# Nanobody mutations at the interface with a Fromanvirus minor tail protein

Target, the minor tail protein from Fromanvirus: MNIVNGPIKSAIGLEPGDFWVKMNFVREITEVTYLPVTQEVRISSNYITAHGKSSDVHVISAYEQVKTLLLPEGDV

Starting nanobody, numbered sequentially along the chain: EVQLVESGGGVVQPGGSLRLSCAASGFTFSSYDMSWVRQAPGKGPEWVSSIDERGRYILYADSVKGRFTISRDNSKNTLYLQMNSLRPEDTALYYCARWPGAYDSSSGFIFTNHSSQGTLVTVSS

Computed backbone of the complex, before any changes:
């Protein structure tokens, strides 16, 4: 699997199906919800550990710059 | 050049405590999530704990939850692992990791591809 850098996006621009790295795990975004009162984004992601597939949620500033990843076309 | 230097390992009895340090240089430490990884003799690497760049989000492997505490001091470019209630199965070479590194499809974890010596922890009566 060849992982390459994708575009840097503001967190509010992240979409389901995007990949990002958080705490050294590659994560596939499943849901992005904008929280307008606090100007934050709630990001739901799946990731794989030695114990199987896991998911978690992160809340970050809507303006935070997030490094995305791209996977080879046609494999995922 | 990116460098990560671990210290604080040693020999302790079961139930003992150690605090590991990871001194970082050659990159903007405060911009990177960090992890601790360990490798027991004759075994492959095992992810232990991760912390985000600001210390807001933390993950632990189930085997260390409640006993280990990861932390960071961005003003000192240093990552820490406080290990309490140590058990013989915690015996391993411990090293810190930064993204990007080698992807491990079986764990989903990205290991650093930098050479480091690690710090050895031996828990023995």
């Amino acid at each position: 699997m060849n992982i390459v850098n994708g575009p840097i996006k503001s967190a509010i621009g992240l979409e389901p199906g995007d990949f990002w790295v958080k705490m050294n795990f590659v994560r596939e975004i499943t849901e992005v919800t904008y929280l307008p009162v606090t100007q934050e984004v709630r990001i739901s992601s799946n990731y794989i550990t030695a114990h199987g597939k896991s998911s978690d949620v992160h809340v970050i500033s809507a303006y935070e710059q997030v490094k995305t990843l791209l996977l080879p076309e046609g494999d995922v | 050049e990116v460098q990560l230097v671990e210290s604080g390992g040693g020999v302790v009895q079961p139930g003992g405590s150690l605090r590991l340090s990871c001194a970082a240089s050659g990159f903007t430490f405060s911009s990177y999530d960090m992890s601790w990884v360990r490798q027991a003799p004759g075994k492959g690497p095992e992810w232990v704990s991760s912390i985000d760049e600001r210390g807001r989000y933390i993950l632990y492997a189930d085997s260390v939850k409640g006993r280990f505490t990861i932390s960071r001091d961005n003003s000192k470019n240093t990552l820490y692992l406080q290990m309490n209630s140590l058990r013989p199965e915690d015996t391993a070479l411990y090293y810190c990791a930064r993204w990007p590194g080698a992807y491990d499809s079986s764990s989903g974890f990205i290991f650093t591809n930098h050479s480091s010596q690690g710090t050895l922890v031996t828990v023995s009566s």

Nothing here is measured in a binding experiment; structures and outcomes alike are computed predictions.

## CDR3 and the CDR2 region

Problem 1. F109M replaces the binder's Phe109 ring with a flexible, nonpolar chain. The starting design has no reliably placed complex, so the ring's contacts are unknown. Relative to this first parent sequence, would F109M be expected to raise or lower binding?

Solution. Neither; predicted binding stays about the same, and Phe109 remains. The placement is still uncertain, leaving no contacts to interpret.

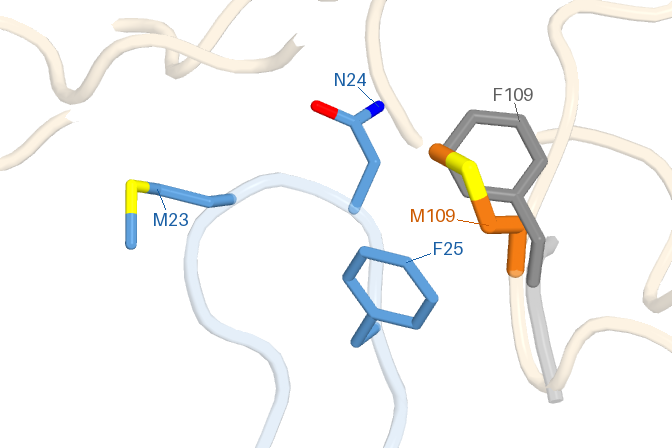
F109M near target Met23, Asn24 and Phe25, with the old side chain gray, the new one orange and target residues blue. Here and below, any dashes link polar atoms that lie close in one sampled model; only those that persist from model to model count as bonds in the text.

Problem 2. L59W puts a bulky indole in place of the binder's Leu59, whose partners are likewise uncertain. Does it improve complementarity with the target?

Solution. No, predicted binding worsens, and Leu59 stays. Tryptophan may be too large here, but there is no dependable structure to confirm that.

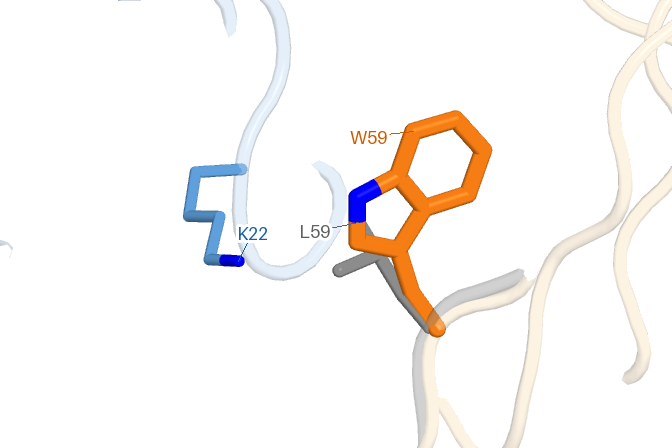
L59W near target Lys22, with the old binder laid onto the new pose.

Problem 3. Y103F removes the hydroxyl from Tyr103 in the binder's CDR3 loop, another residue without established contacts. Answer with up, down or flat: how does it affect predicted binding?

Solution. Up, and this variant becomes the parent sequence. The complex now takes a credible shape, with Phe103 against target Met1, Ile3 and Val26. These nonpolar side chains probably suit a plain ring better than one whose hydroxyl must shed water to approach them.

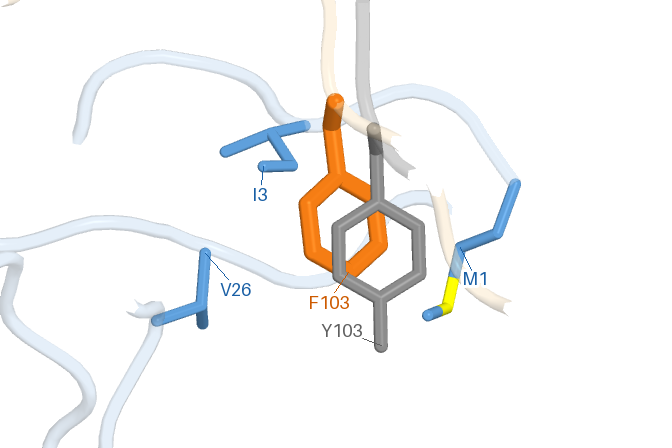
Y103F with target Met1, Ile3 and Val26.

Problem 4. The binder's Tyr57 rests against target Met23 and His58 and hydrogen-bonds to the backbone of Val59. Would you expect the Y57F variant to bind more tightly or more loosely than the parent sequence?

Solution. More tightly, by prediction, and Y57F is carried forward. The ring gives up the hydrogen bond but adds target Lys22 and Ile60 to its neighbors. Binder Asp52 moves from target Met23 to Lys22, and binder Arg54 forms a salt bridge with target Glu64. These gains seem to outweigh the costs, which include binder Arg56 losing its own bond to target Val59 and approaching the like-charged Lys22.

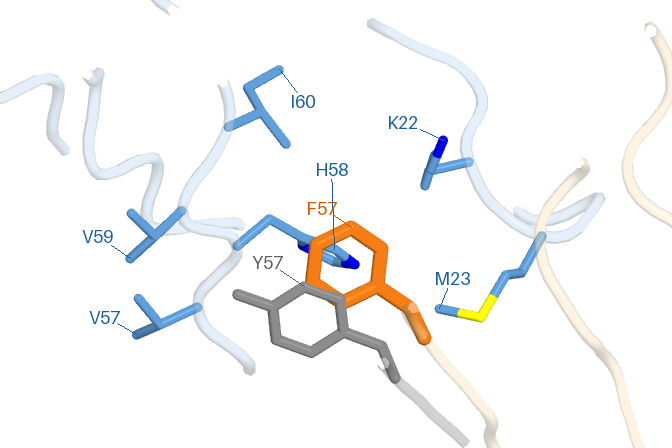
Y57F with target Lys22, Met23, His58, Val59 and Ile60.

## The two ends of CDR3

Problem 5. The binder's Arg98 only grazes target Asn24. Would R98Q, which shortens the side chain and removes its charge, be expected to raise or lower binding?

Solution. Lower it, most likely, so Arg98 stays. Glutamine still grazes target Asn24, but binder Trp99 loses its backbone hydrogen bond to that residue. Arginine may help indirectly by holding the loop in shape.

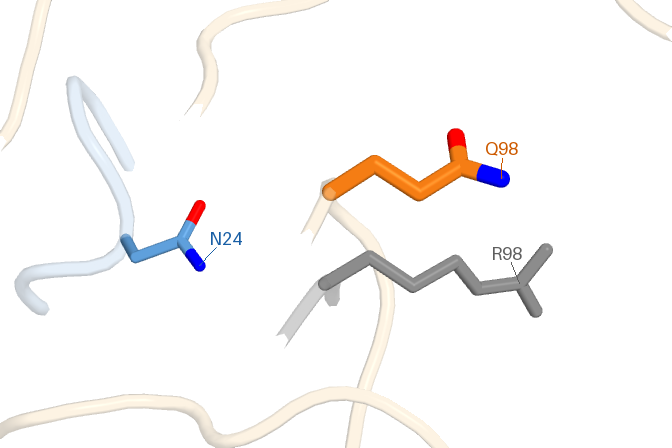
R98Q beside target Asn24.

Problem 6. The binder's Pro100 makes no lasting contact with the target. Does P100S improve the fit at the interface?

Solution. Yes, predicted binding improves, and P100S joins the parent sequence. Serine has no consistent target partner either, so contacts do not explain the gain. Freeing the backbone from proline's ring may let CDR3 settle more comfortably.

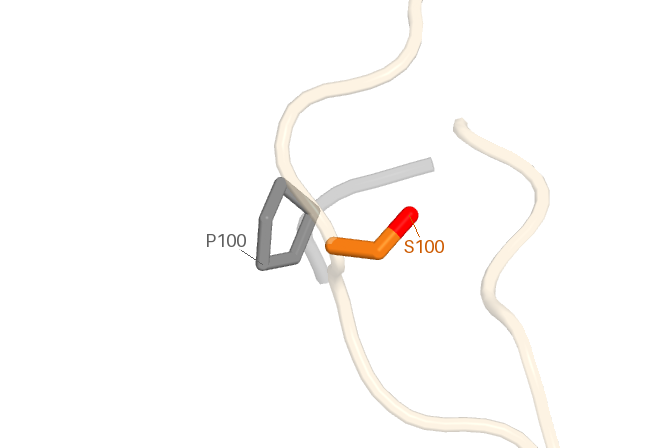
P100S, with no target residue close enough to be drawn.

Problem 7. R98L makes the binder's Arg98, in glancing contact with target Asn24, nonpolar. Is predicted binding up, down or flat?

Solution. Down, and the mutation is dropped. Leucine keeps the glancing contact, and binder Trp99 even gains packing against target Leu69, so the contacts do not account for the loss. Since polar and nonpolar replacements both fare worse, arginine's charge or length probably matters.

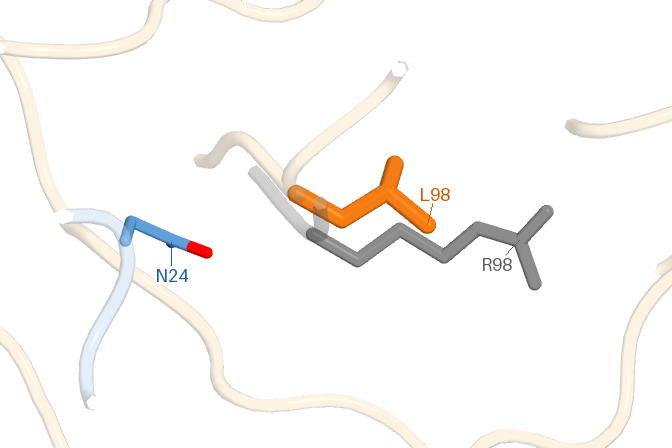
R98L beside target Asn24.

Problem 8. The binder's Phe111 has no persistent partner on the target. Would you expect the F111L variant to bind more tightly or more loosely than the parent sequence?

Solution. Neither; it is predicted to bind about as well, and the parent sequence is unchanged. Leucine also makes no regular contact, which may be why the swap matters little here.

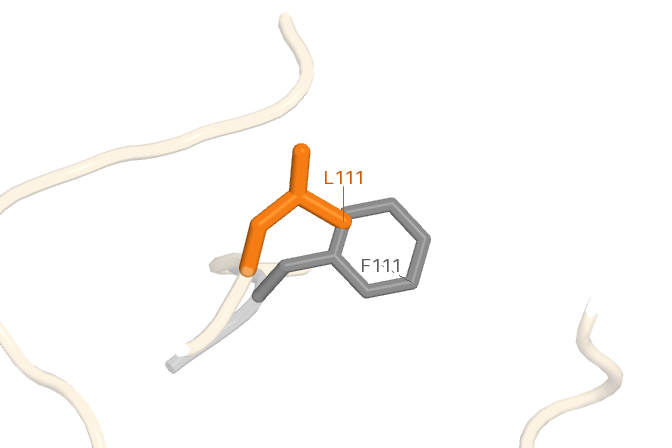
F111L, with no target residue near enough to be drawn.

## Around target Met23 and Asn24

Problem 9. The binder's Phe57 lies against target Lys22, Met23, His58 and Ile60. Would F57S be expected to raise or lower binding?

Solution. Lower it greatly, by prediction, so Phe57 stays. The binder can no longer be placed reliably. A small, polar serine presumably cannot cover the surface that the ring buries.

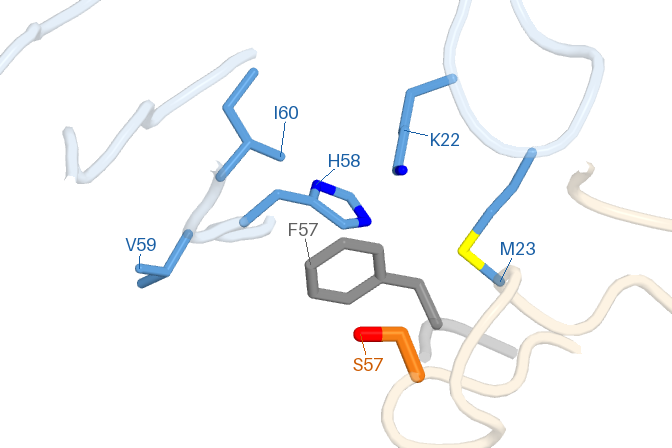
F57S with target Lys22, Met23, His58 and Ile60.

Problem 10. The binder's Met34 just brushes target Asn24. Does the larger ring of M34F improve complementarity?

Solution. No, predicted binding is essentially unchanged, and Met34 remains. Phenylalanine brushes the same target residue, so its extra bulk apparently adds nothing to the interface.

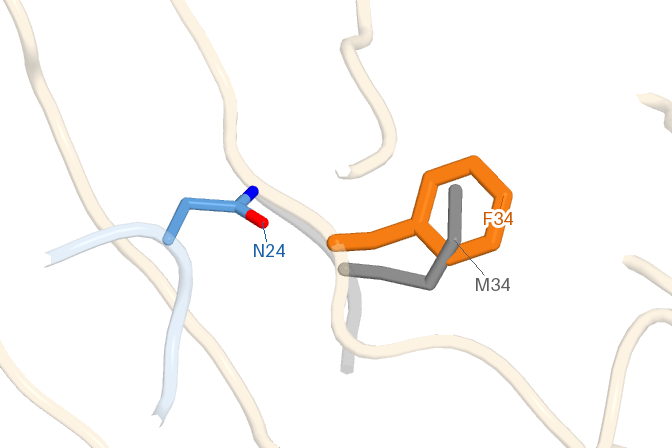
M34F beside target Asn24.

Problem 11. The binder's Ile110 sits against target Val21 and Val26, and its backbone hydrogen-bonds to that of target Asn24. Up, down or flat: how does I110E affect predicted binding?

Solution. Sharply down, with no trustworthy arrangement of the complex, so Ile110 stays. Burying a carboxylate against valines is costly and would probably disturb the backbone pairing too.

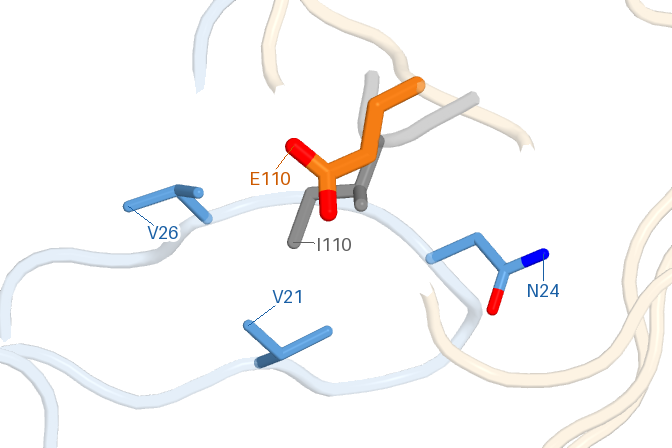
I110E with target Val21, Asn24 and Val26.

Problem 12. The binder's Asp33 touches target Met23 and hydrogen-bonds to its backbone, while binder Gly108 pairs backbone to backbone with target Val26. Would you expect D33E+G108I to bind more tightly or more loosely than the parent sequence?

Solution. Far more loosely, by prediction, and neither mutation is kept. The binder's position becomes uncertain. Glutamate may overshoot the hydrogen bond, or isoleucine may strain a backbone shape that glycine allows; this trial cannot separate the two.

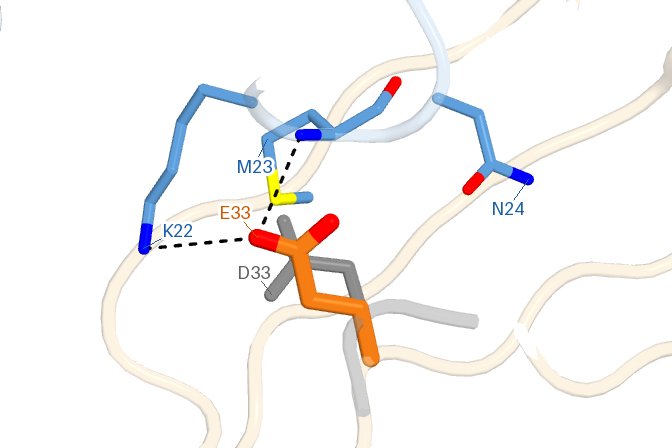
D33E with target Lys22, Met23 and Asn24.

Problem 13. D33W puts a large aromatic group where the binder's Asp33 bonds to the backbone of target Met23. Would it be expected to raise or lower binding?

Solution. Lower it, most likely by a wide margin, so Asp33 stays. No dependable complex emerges. The site seems to need a short polar group, and tryptophan probably both removes the bond and crowds its neighbors.

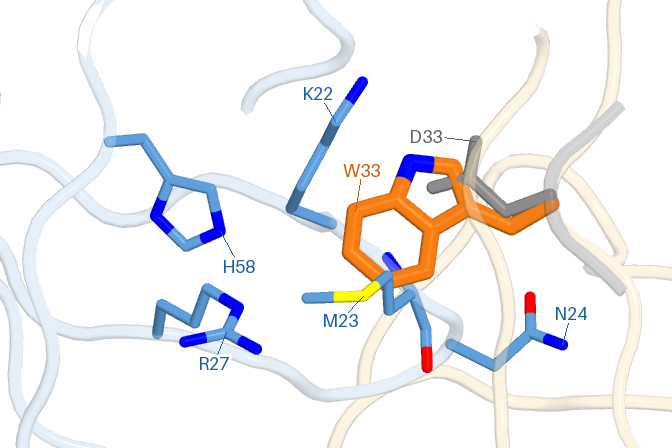
D33W laid onto the earlier design's pose, with target Lys22, Met23, Asn24, Arg27 and His58.

## CDR3 along the target's strands

Problem 14. The binder's Phe109 leans on target Asn24 and Phe25, while binder Phe111 has no regular target contact. Does F109L+F111L improve complementarity?

Solution. Yes, predicted binding improves greatly, and both mutations enter the parent sequence. Leu109 meets target Ile48. Leu111 takes over the role of binder Ile110, nestling against target Val21 and Val26 and pairing with the backbone of Asn24. Binder Gly101 gains a backbone hydrogen bond to target Asn5, and binder Phe103 reaches target Val4 and Leu69.

The loop appears to slide by one residue into a better register. F111L alone has little effect on the same parent sequence, so the gain needs F109L, either by itself or in partnership.

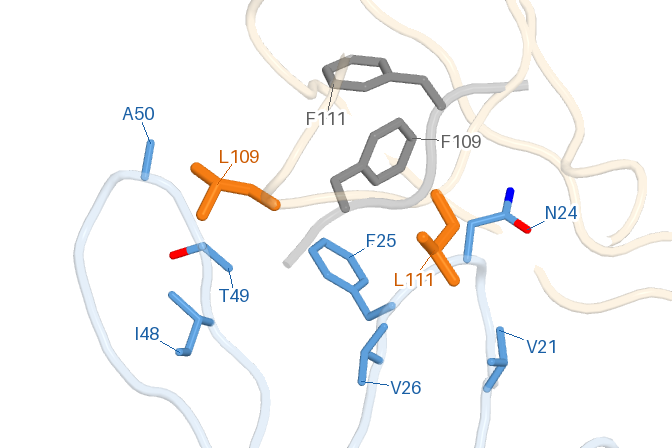
F109L+F111L with target Val21, Asn24, Phe25, Val26 and Ile48.

Problem 15. The binder's Trp99 contacts target Val21, and binder Leu109 contacts target Ile48. Does W99D+L109F send predicted binding up, down or leave it flat?

Solution. Far down, and both mutations are dropped. The binder shifts, with Asp99 hydrogen-bonding to the backbone of target Met23 and Asn24, and Phe109 lying on target Val26. Target Lys22 trades its salt bridge with binder Asp52 for one with Asp33, and binder Ser35 loses its bond to target Asn24. This trial alone cannot assign the loss to either mutation.

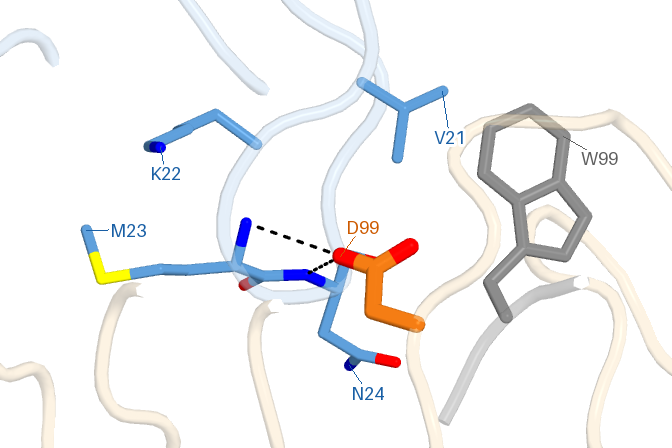
W99D with target Val21 through Asn24, the old binder laid onto the new pose.

## The CDR2 face and CDR3 side chains

Problem 16. F57Y restores the hydroxyl on the binder's Phe57, which touches target Lys22, Met23, His58 and Ile60. Would you expect tighter or looser binding than with the current parent sequence?

Solution. Much looser, by prediction, so Phe57 stays. Tyrosine regains the bond to the backbone of target Val59 but leaves Lys22 and Ile60, and binder Arg54 and Arg56 lose their salt bridges to target Glu64. As in trial 4, the hydroxyl seems to favor a poorer arrangement of the whole loop.

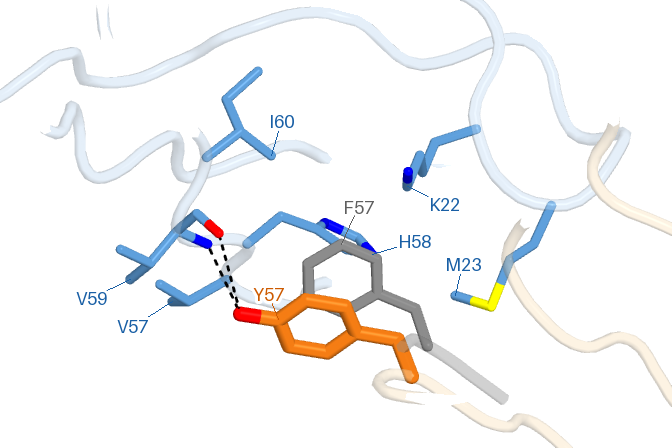
F57Y with target Lys22, Met23, His58, Val59 and Ile60.

Problem 17. W99D alone exchanges the binder's Trp99, which covers target Val21, for a small acid. Would it be expected to raise or lower binding?

Solution. Lower it substantially, by prediction, and Trp99 is retained. The binder shifts as in trial 15: Asp99 bonds to the backbone of target Met23 and Asn24, while binder Ser35 and Asp52 lose the same partners. W99D is therefore sufficient for a large loss, probably because its hydrogen bonds cannot replace the indole's nonpolar packing.

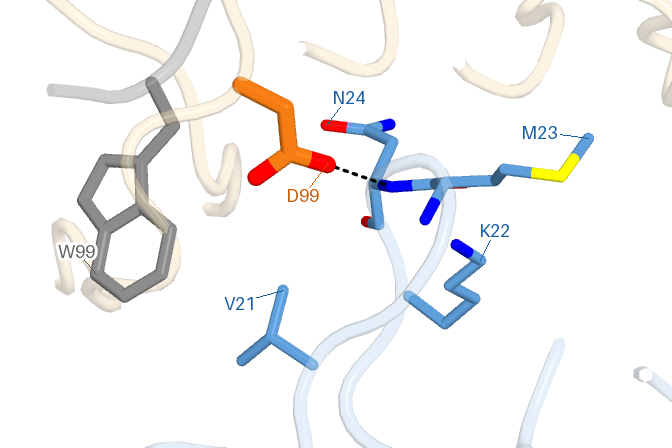
W99D alone with target Val21 through Asn24, the old binder laid onto the new pose.

Problem 18. The binder's Ser50 fits against target Met23 and hydrogen-bonds to its backbone. Does S50R improve complementarity?

Solution. No, predicted binding worsens severely, and Ser50 stays. The complex loses its well-defined arrangement. A long, charged arginine probably has no room where serine approaches the target so closely.

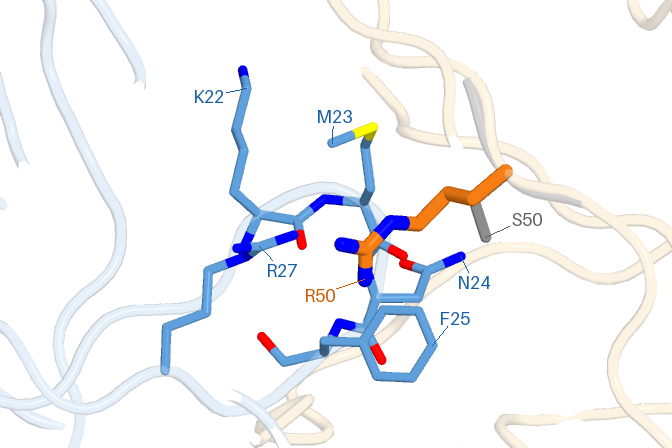
S50R laid onto the earlier design's pose, with target Lys22 through Phe25 and Arg27.

Problem 19. The binder's Phe103 lies on target Ile3, Val4, Asn5 and Leu69. Binder Leu111 meets target Val21 and Val26 and pairs with the backbone of Asn24. Up, down or flat: how does F103Q+L111N affect predicted binding?

Solution. Steeply down, and neither mutation is kept. Neither amide holds a stable target contact. Binder Ala102 moves onto target Val4 and Asn5, taking over the backbone bond from binder Gly101, and binder Ile110 leaves target Phe25. Polar groups probably suit these hydrophobic patches poorly, though each mutation's share is unknown.

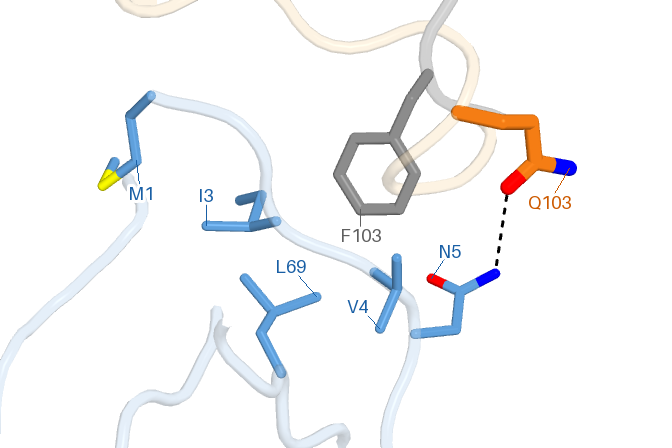
F103Q with target Met1, Ile3, Val4, Asn5 and Leu69.

## The whole interface

The best design is the variant from trial 14. It carries Y57F+P100S+Y103F+F109L+F111L, has a confidently modelled interface and is predicted to bind far better than the start.

Its sequence: EVQLVESGGGVVQPGGSLRLSCAASGFTFSSYDMSWVRQAPGKGPEWVSSIDERGRFILYADSVKGRFTISRDNSKNTLYLQMNSLRPEDTALYYCARWSGAFDSSSGLILTNHSSQGTLVTVSS

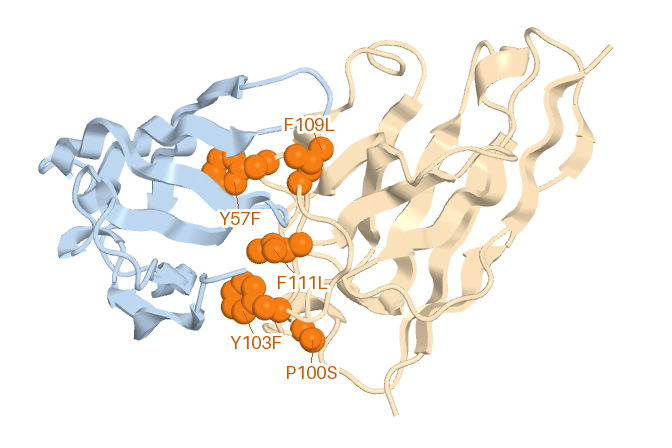
The final complex, with the target pale blue, the binder pale orange and side chains that differ from the start as orange spheres.

The predictions favor a binder that covers the target's nonpolar patches. Phenylalanine is preferred to tyrosine both at binder position 57, against target Met23 and Ile60, and at 103, against target Ile3, Val4 and Leu69. Binder Trp99 covers target Val21, and the binder's aliphatic stretch from Leu109 to Leu111 spans target Val21, Phe25, Val26 and Ile48 while pairing with the backbone of Asn24.

They also favor short polar side chains at binder positions 33 and 50, bonded to the backbone of target Met23. Matching charges lie alongside, with binder Asp52 and Glu53 facing target Lys22, and binder Arg54 and Arg56 facing target Glu64, although no trial mutates these. Binder Arg98 and Ser100 are preferred despite little or no direct contact, perhaps for loop shape.

The changes to avoid, by these predictions, are added bulk at binder positions 33, 50 and 59, replacement of Arg98, and polar or charged groups at the hydrophobic anchors, even when they offer a new hydrogen bond.